# Substitutions in an antibody Fv designed against an RNA methyltransferase PUA domain-containing protein

Target sequence: MARFFLPPSEWAAPAWELRGDEAHHAAKVLRLQQGDSCIVFDGCGRAVHAVVAEPPRSSGVLLVPGEECPPSPPWPI

Starting antibody Fv: VH: QVQLQQPGAELVKPGASVKVSCKASGYTSKYYVMHWVKQRPGQGLEWIGRIQALFGFTNYNQKFKGKATLTVDNSSSTAYMQLSSLTSEDSAVYYCAMQGSKYGSLLSYWGQGTTLTVSS VL: DIVMTQSQKFMSTSVGDRVSVTCKASQNINNYLAWYQQKPGQSPKALIYSASNRYSGVPDRFTGSGSGTDFTLTISNVQSEDLAEYFCQQGYTFRYTFGGGTKLEIK

The target was an RNA methyltransferase PUA domain-containing protein from Akkermansia muciniphila, possibly a single domain of it. The site included helical residues P8 and S9, a loop from A12 to A15, and a largely nonpolar strand surface formed by W16, V48, V51, L62, V64 and P65, along with charged R46 and E54. All structures and binding effects here are computed predictions, not experimental findings. Residues are numbered sequentially along each chain, not by an antibody scheme.

In the starting design, heavy-chain Y31, F55 and F57 and light-chain F94 covered the strand surface. Heavy-chain V33 and Q99 met the target loop, light-chain Y32 lay against the helical residues, and light-chain Y92 engaged target R46.

## Trial 1: heavy-chain G100T

With heavy-chain G100T, predicted binding was essentially unaffected. This CDR-H3 glycine only grazed target P14, and threonine did the same. The added methyl and hydroxyl groups apparently fitted without finding a useful partner, and glycine was retained.

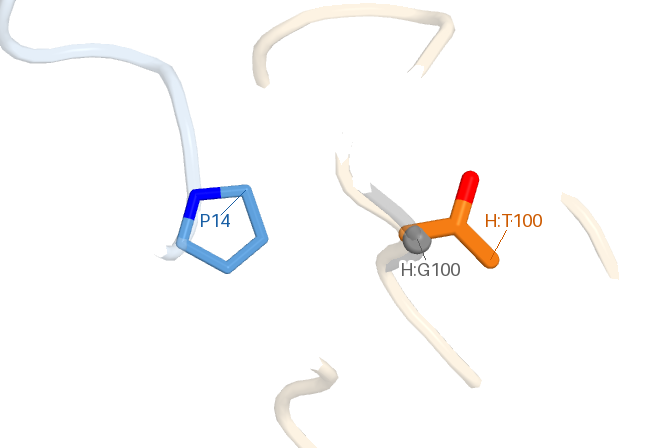
Heavy-chain G100T beside target P14, with the old residue in gray, the new one in orange and the target in blue. In every panel, a dashed line is a polar contact in that particular model; the text counts only contacts that most of the models share.

## Trial 2: heavy-chain S101Q

With heavy-chain S101Q, the Fv ranked far above the starting design in predicted binding. Serine at this CDR-H3 position had made only marginal contact with target P14. Glutamine rested against target A15 and hydrogen-bonded to its backbone, while heavy-chain Y31 gained packing against target E54.

The longer side chain probably brought a polar group within reach of the loop's main chain, the only part of an alanine that offers hydrogen bonds. The substitution was carried forward.

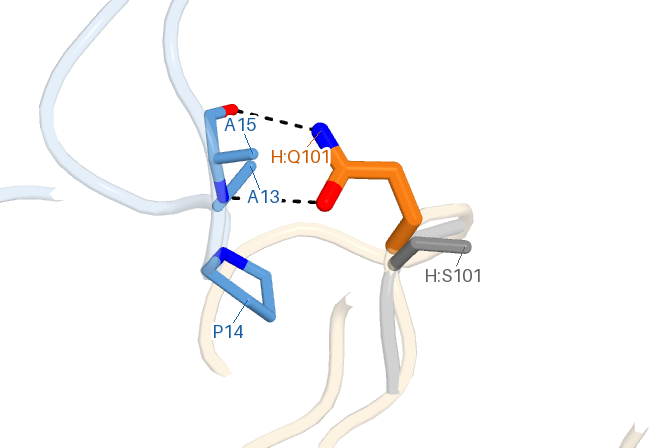
Heavy-chain S101Q with target A13, P14 and A15.

## Trial 3: light-chain Y92E

The light-chain Y92E variant was predicted to bind far less tightly than the best design so far. The CDR-L3 tyrosine had lain against target R46 and hydrogen-bonded to it through its own backbone. The glutamate variant could not be placed reliably on the target, so its contacts were unknown.

Although glutamate can pair with arginine, the result suggested that the broad aromatic surface mattered more here than an opposite charge. Tyrosine was kept.

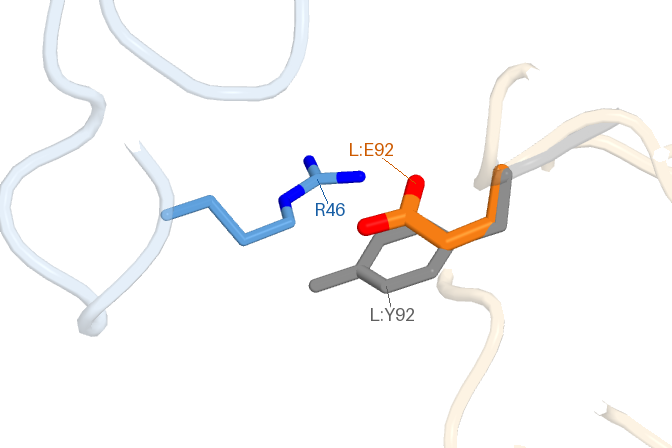
Light-chain Y92E near target R46, with the variant superimposed on the earlier design's pose.

## Trial 4: heavy-chain Y32L and S105Y, light-chain R95K

For heavy-chain Y32L and S105Y combined with light-chain R95K, modelled binding deteriorated sharply relative to the best design so far. Heavy-chain Y32 in CDR-H1 had brushed target P14, and heavy-chain S105 in CDR-H3 had brushed target A12, but neither replacement held a contact. Light-chain position 95 in CDR-L3 had no stable contact before or after.

Elsewhere, heavy-chain L54 gained packing against target A53, but heavy-chain Q101 lost its hydrogen bond and packing with target A15. That loss plausibly contributed, although it could not be assigned to any one substitution. None was retained.

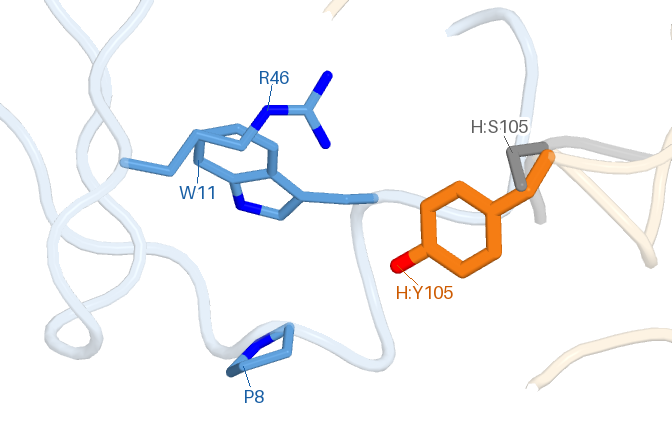
Heavy-chain S105Y with target P8, W11 and R46, with the old binder superimposed on the new pose.

## Trial 5: light-chain F94E

With light-chain F94E, predicted binding suffered greatly. The CDR-L3 phenylalanine had covered a hydrophobic patch formed by target W16, V48 and P65. Glutamate gave up that packing and placed a negative charge near target E68. Lost nonpolar burial and charge repulsion probably both contributed, and phenylalanine stayed.

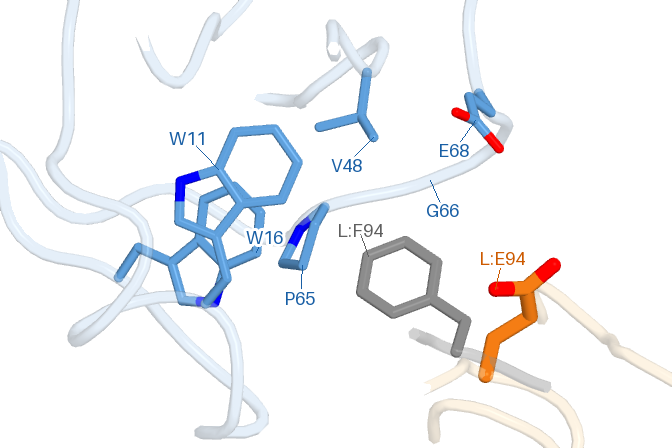
Light-chain F94E among target W16, V48, P65 and E68.

## Trial 6: heavy-chain S105P, light-chain Y32M and Y55A

With heavy-chain S105P and light-chain Y32M and Y55A, the Fv ranked above the best design so far in predicted binding. In CDR-L1, light-chain Y32 had hydrogen-bonded to the backbone of target P8 and S9 and rested on target A12. Methionine lost those hydrogen bonds but lay against target S9 and A12. Heavy-chain P105 grazed target A12 as serine had, and light-chain position 55 in CDR-L2 remained without a lasting contact.

The flexible methionine may have fitted this surface well, or proline may have stiffened CDR-H3, but the trial did not separate the effects. All three substitutions were carried forward.

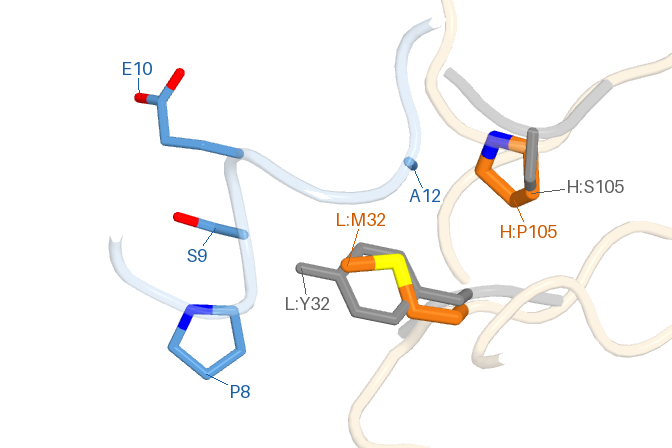
Light-chain Y32M and heavy-chain S105P with target P8, S9, E10 and A12.

## Trial 7: heavy-chain Y32Q

Taken alone, heavy-chain Y32Q was expected to bind less tightly than the best design so far. The tyrosine's faint contact with target P14 disappeared, and heavy-chain Q101 again lost its hydrogen bond and packing with target A15.

The same loss had accompanied leucine at this position in trial 4, which suggested that the aromatic ring helped position CDR-H3 despite touching little of the target itself. Tyrosine was retained.

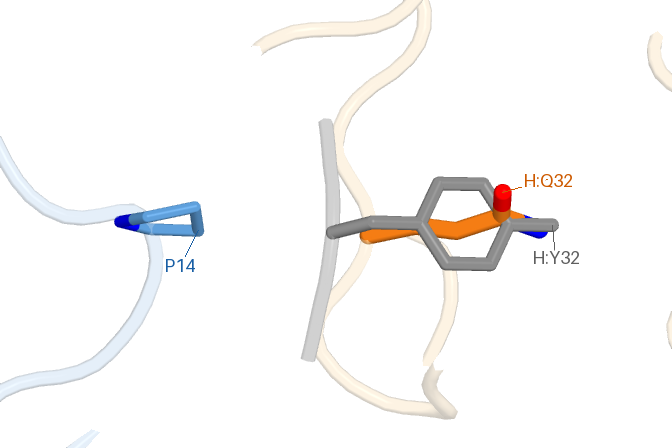
Heavy-chain Y32Q and target P14.

## Trial 8: heavy-chain Q52D

For heavy-chain Q52D, computed binding improved relative to the best design so far. Both glutamine and aspartate at this CDR-H2 position sat against target V64, so the contacts did not explain the gain. The shorter, less flexible side chain may have suited the local loop conformation. Aspartate was carried forward.

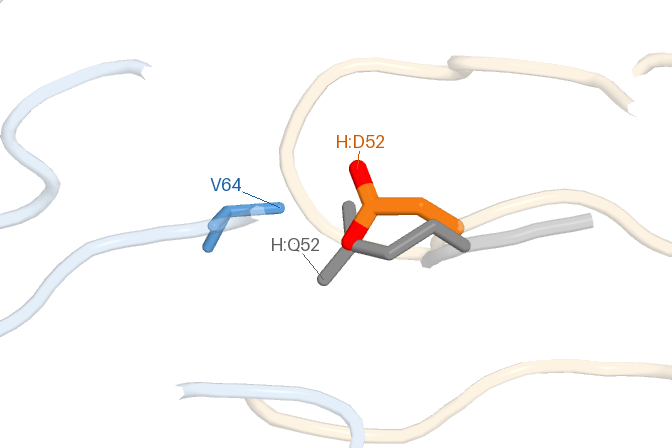
Heavy-chain Q52D beside target V64.

## Trial 9: heavy-chain K102E

With heavy-chain K102E, predicted binding suffered severely. Neither residue at this CDR-H3 position held a stable contact with the target, and the only change elsewhere, closer packing of heavy-chain P105 against target A12, did not account for the decline. The charge reversal may have altered longer-range electrostatics or the shape of the loop. Lysine was kept.

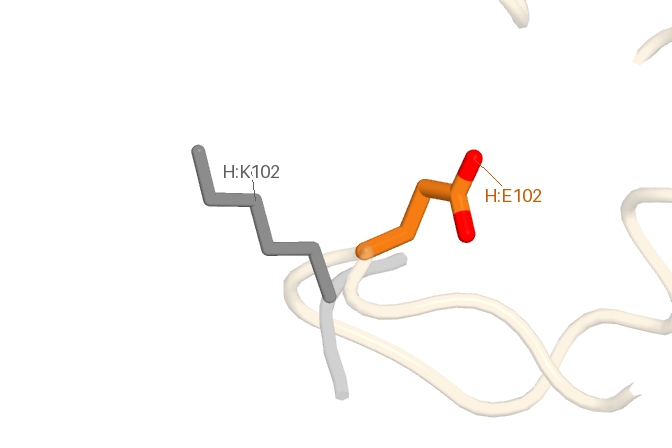
Heavy-chain K102E, with the old binder superimposed on the new pose and no target residue near enough to draw.

## Trial 10: heavy-chain D52Q, F55Y and Q101S

With heavy-chain D52Q, F55Y and Q101S, the Fv ranked far below the best design so far in modelled binding. Heavy-chain position 52 still met target V64. In CDR-H2, tyrosine at position 55 kept the phenylalanine's contacts with target V51 and V64 but lost target A53. Heavy-chain S101 gave up the hydrogen bond and packing with target A15 and merely skimmed target A13 and P14.

Two of the substitutions reversed earlier gains, which could have been enough to explain the decline, so the effect of F55Y remained unresolved. The set was discarded.

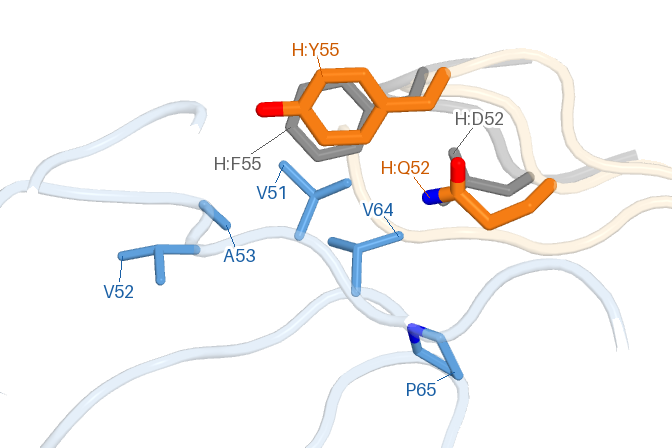
Heavy-chain F55Y and D52Q with target V51, A53, V64 and P65.

## Trial 11: heavy-chain G100T

Made in the updated background, the heavy-chain G100T variant was predicted to bind about as tightly as the best design so far. As in trial 1, glycine and threonine both made only glancing contact with target P14. The intervening substitutions had apparently created no new partner for this position, and glycine remained.

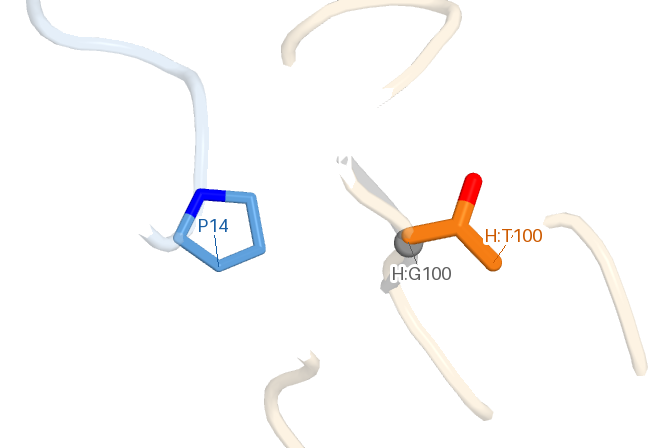
Heavy-chain G100T next to target P14.

## Trial 12: heavy-chain F55V

For heavy-chain F55V, predicted binding deteriorated relative to the best design so far. Phenylalanine had spanned target V51, A53 and V64, whereas valine reached only V64. Light-chain F94 gained a contact with target G66, evidently without compensating. Valine was still hydrophobic but probably too small to cover this patch, and phenylalanine was retained.

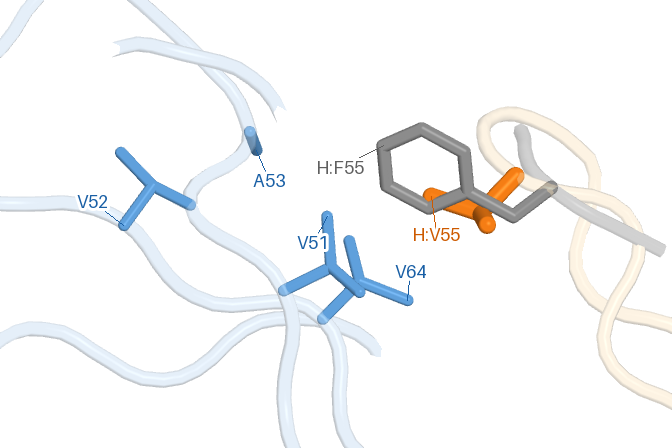
Heavy-chain F55V with target V51, V52, A53 and V64.

## Trial 13: heavy-chain G100I

With heavy-chain G100I, computed binding was about the same. Even the bulkier isoleucine only brushed target P14. Heavy-chain P105 gained packing against target A12, while heavy-chain K30 lost a salt bridge with target E54. These changes may have offset each other, or both may have been minor. Glycine was kept.

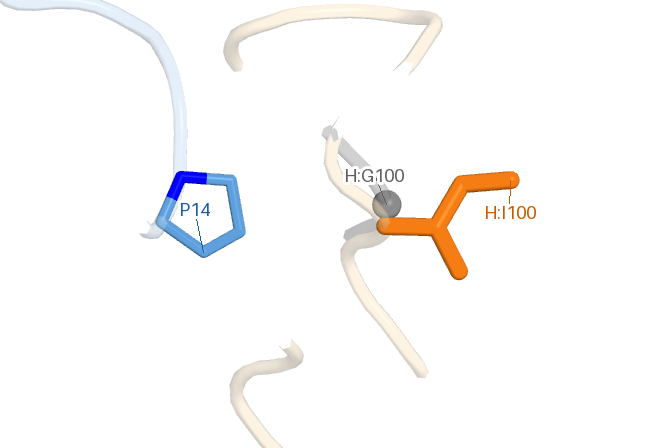
Heavy-chain G100I beside target P14.

## Trial 14: heavy-chain Y32Q

With heavy-chain Y32Q, now in the background containing heavy-chain D52, the Fv ranked below the best design so far in predicted binding. This time glutamine preserved the faint contact with target P14, yet heavy-chain Q101 still lost its hydrogen bond and packing with target A15. This strengthened the inference that tyrosine acted indirectly, and it was retained.

Heavy-chain K102 also formed a salt bridge with target E10 in this variant. Its ability to reach an acidic residue offered a possible explanation for the cost of glutamate in trial 9.

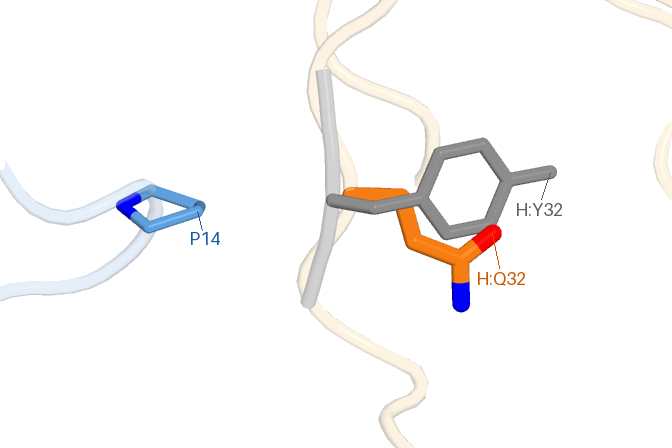
Heavy-chain Y32Q near target P14.

## Trial 15: heavy-chain Q99L

Taken alone, heavy-chain Q99L was expected to bind about as tightly as the best design so far. The CDR-H3 glutamine had hydrogen-bonded to the backbone of target A12 and rested against target P14. Leucine kept only the packing, so the hydrogen bond was either dispensable or balanced by a more nonpolar contact with the proline ring. Glutamine stayed.

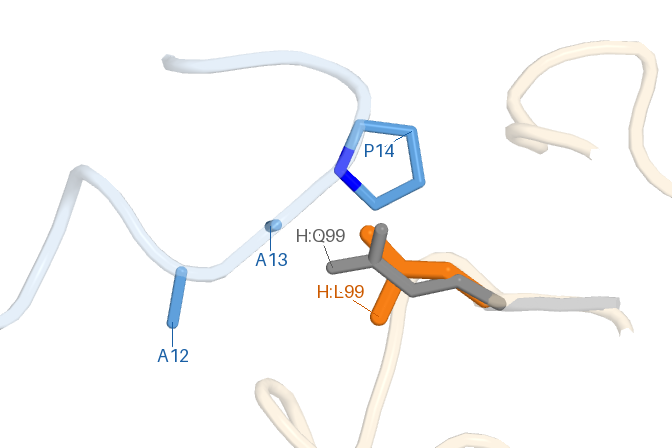
Heavy-chain Q99L with target A12, A13 and P14.

## Trial 16: heavy-chain F57P

For heavy-chain F57P, modelled binding deteriorated greatly relative to the best design so far. The CDR-H2 phenylalanine had stretched across target V51, V64, P65 and G66, and no dependable pose was obtained for the variant. Proline removed the aromatic surface and also restricted the backbone, and either change could have been responsible. Phenylalanine was kept.

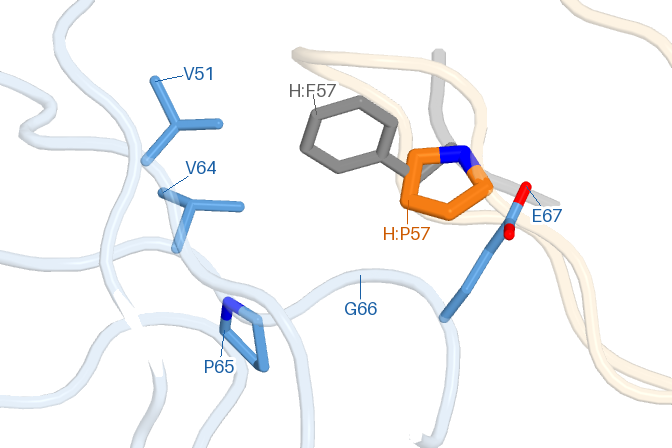
Heavy-chain F57P with target V51, V64, P65 and G66.

## Trial 17: heavy-chain Q99I and G100V, light-chain F94Q

With heavy-chain Q99I and G100V and light-chain F94Q, predicted binding suffered heavily. Heavy-chain I99 kept the packing against target P14 but lost the hydrogen bond to target A12, and heavy-chain V100 grazed P14 as glycine had. Light-chain Q94 replaced close packing against target W16, V48 and P65 with tenuous contacts to target W16, P65 and E68. Heavy-chain P105 gained packing against target A12.

Similar heavy-chain substitutions had been tolerated, whereas light-chain F94E had not. Loss of the phenylalanine was therefore the likeliest cause, although this trial did not isolate it. None of the substitutions was retained.

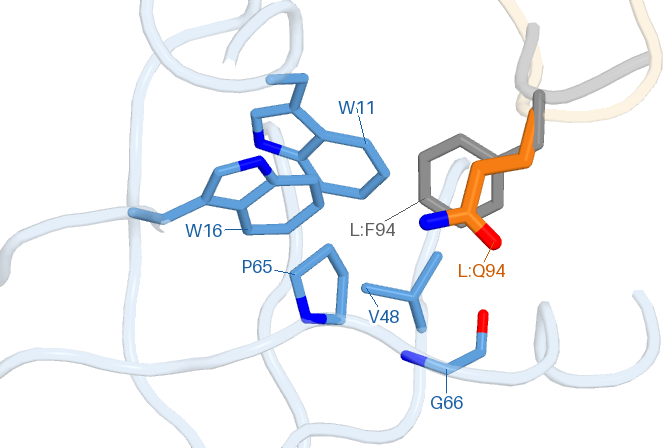
Light-chain F94Q among target W11, W16, V48 and P65.

## The final design

The best design overall came from trial 8. It carried heavy-chain Q52D, S101Q and S105P with light-chain Y32M and Y55A, and it ranked far above the starting design in predicted binding, with a confidently modelled interface.

Final antibody Fv: VH: QVQLQQPGAELVKPGASVKVSCKASGYTSKYYVMHWVKQRPGQGLEWIGRIDALFGFTNYNQKFKGKATLTVDNSSSTAYMQLSSLTSEDSAVYYCAMQGQKYGPLLSYWGQGTTLTVSS VL: DIVMTQSQKFMSTSVGDRVSVTCKASQNINNMLAWYQQKPGQSPKALIYSASNRASGVPDRFTGSGSGTDFTLTISNVQSEDLAEYFCQQGYTFRYTFGGGTKLEIK

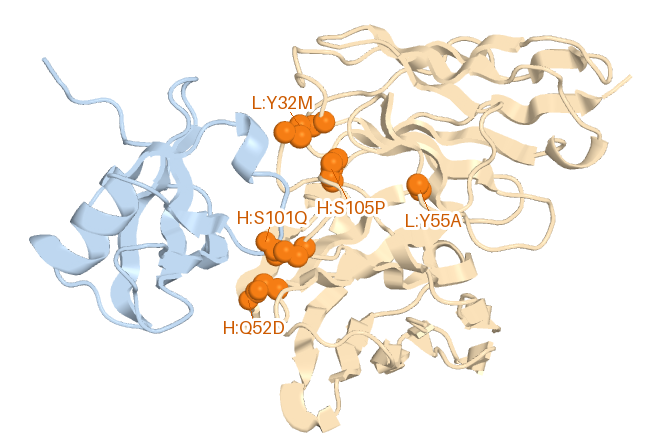
The whole final complex, with the target in pale blue, the binder in pale orange and side chains that differ from the start as orange spheres.

## What the predictions favored against this target

The predictions favored large aromatic side chains on the target's strands: heavy-chain F55 and F57 around target V51 and V64, light-chain F94 on target W16, V48 and P65, and light-chain Y92 against target R46. Heavy-chain Y31 also made broad contact but was never varied. At the target loop, they favored glutamine at heavy-chain position 101, long enough to hydrogen-bond to the backbone of target A15 and apparently supported by heavy-chain Y32.

In the heavy chain, aspartate was preferred to glutamine at position 52, while position 99 tolerated leucine and position 100 tolerated threonine or isoleucine without benefit. Heavy-chain P105 and light-chain M32 and A55 were supported only as a group.

The predictions argued against replacing the tested aromatic residues with smaller or polar side chains or with proline, against disturbing the contact with target A15, and against glutamate at light-chain positions 92 and 94 or heavy-chain position 102.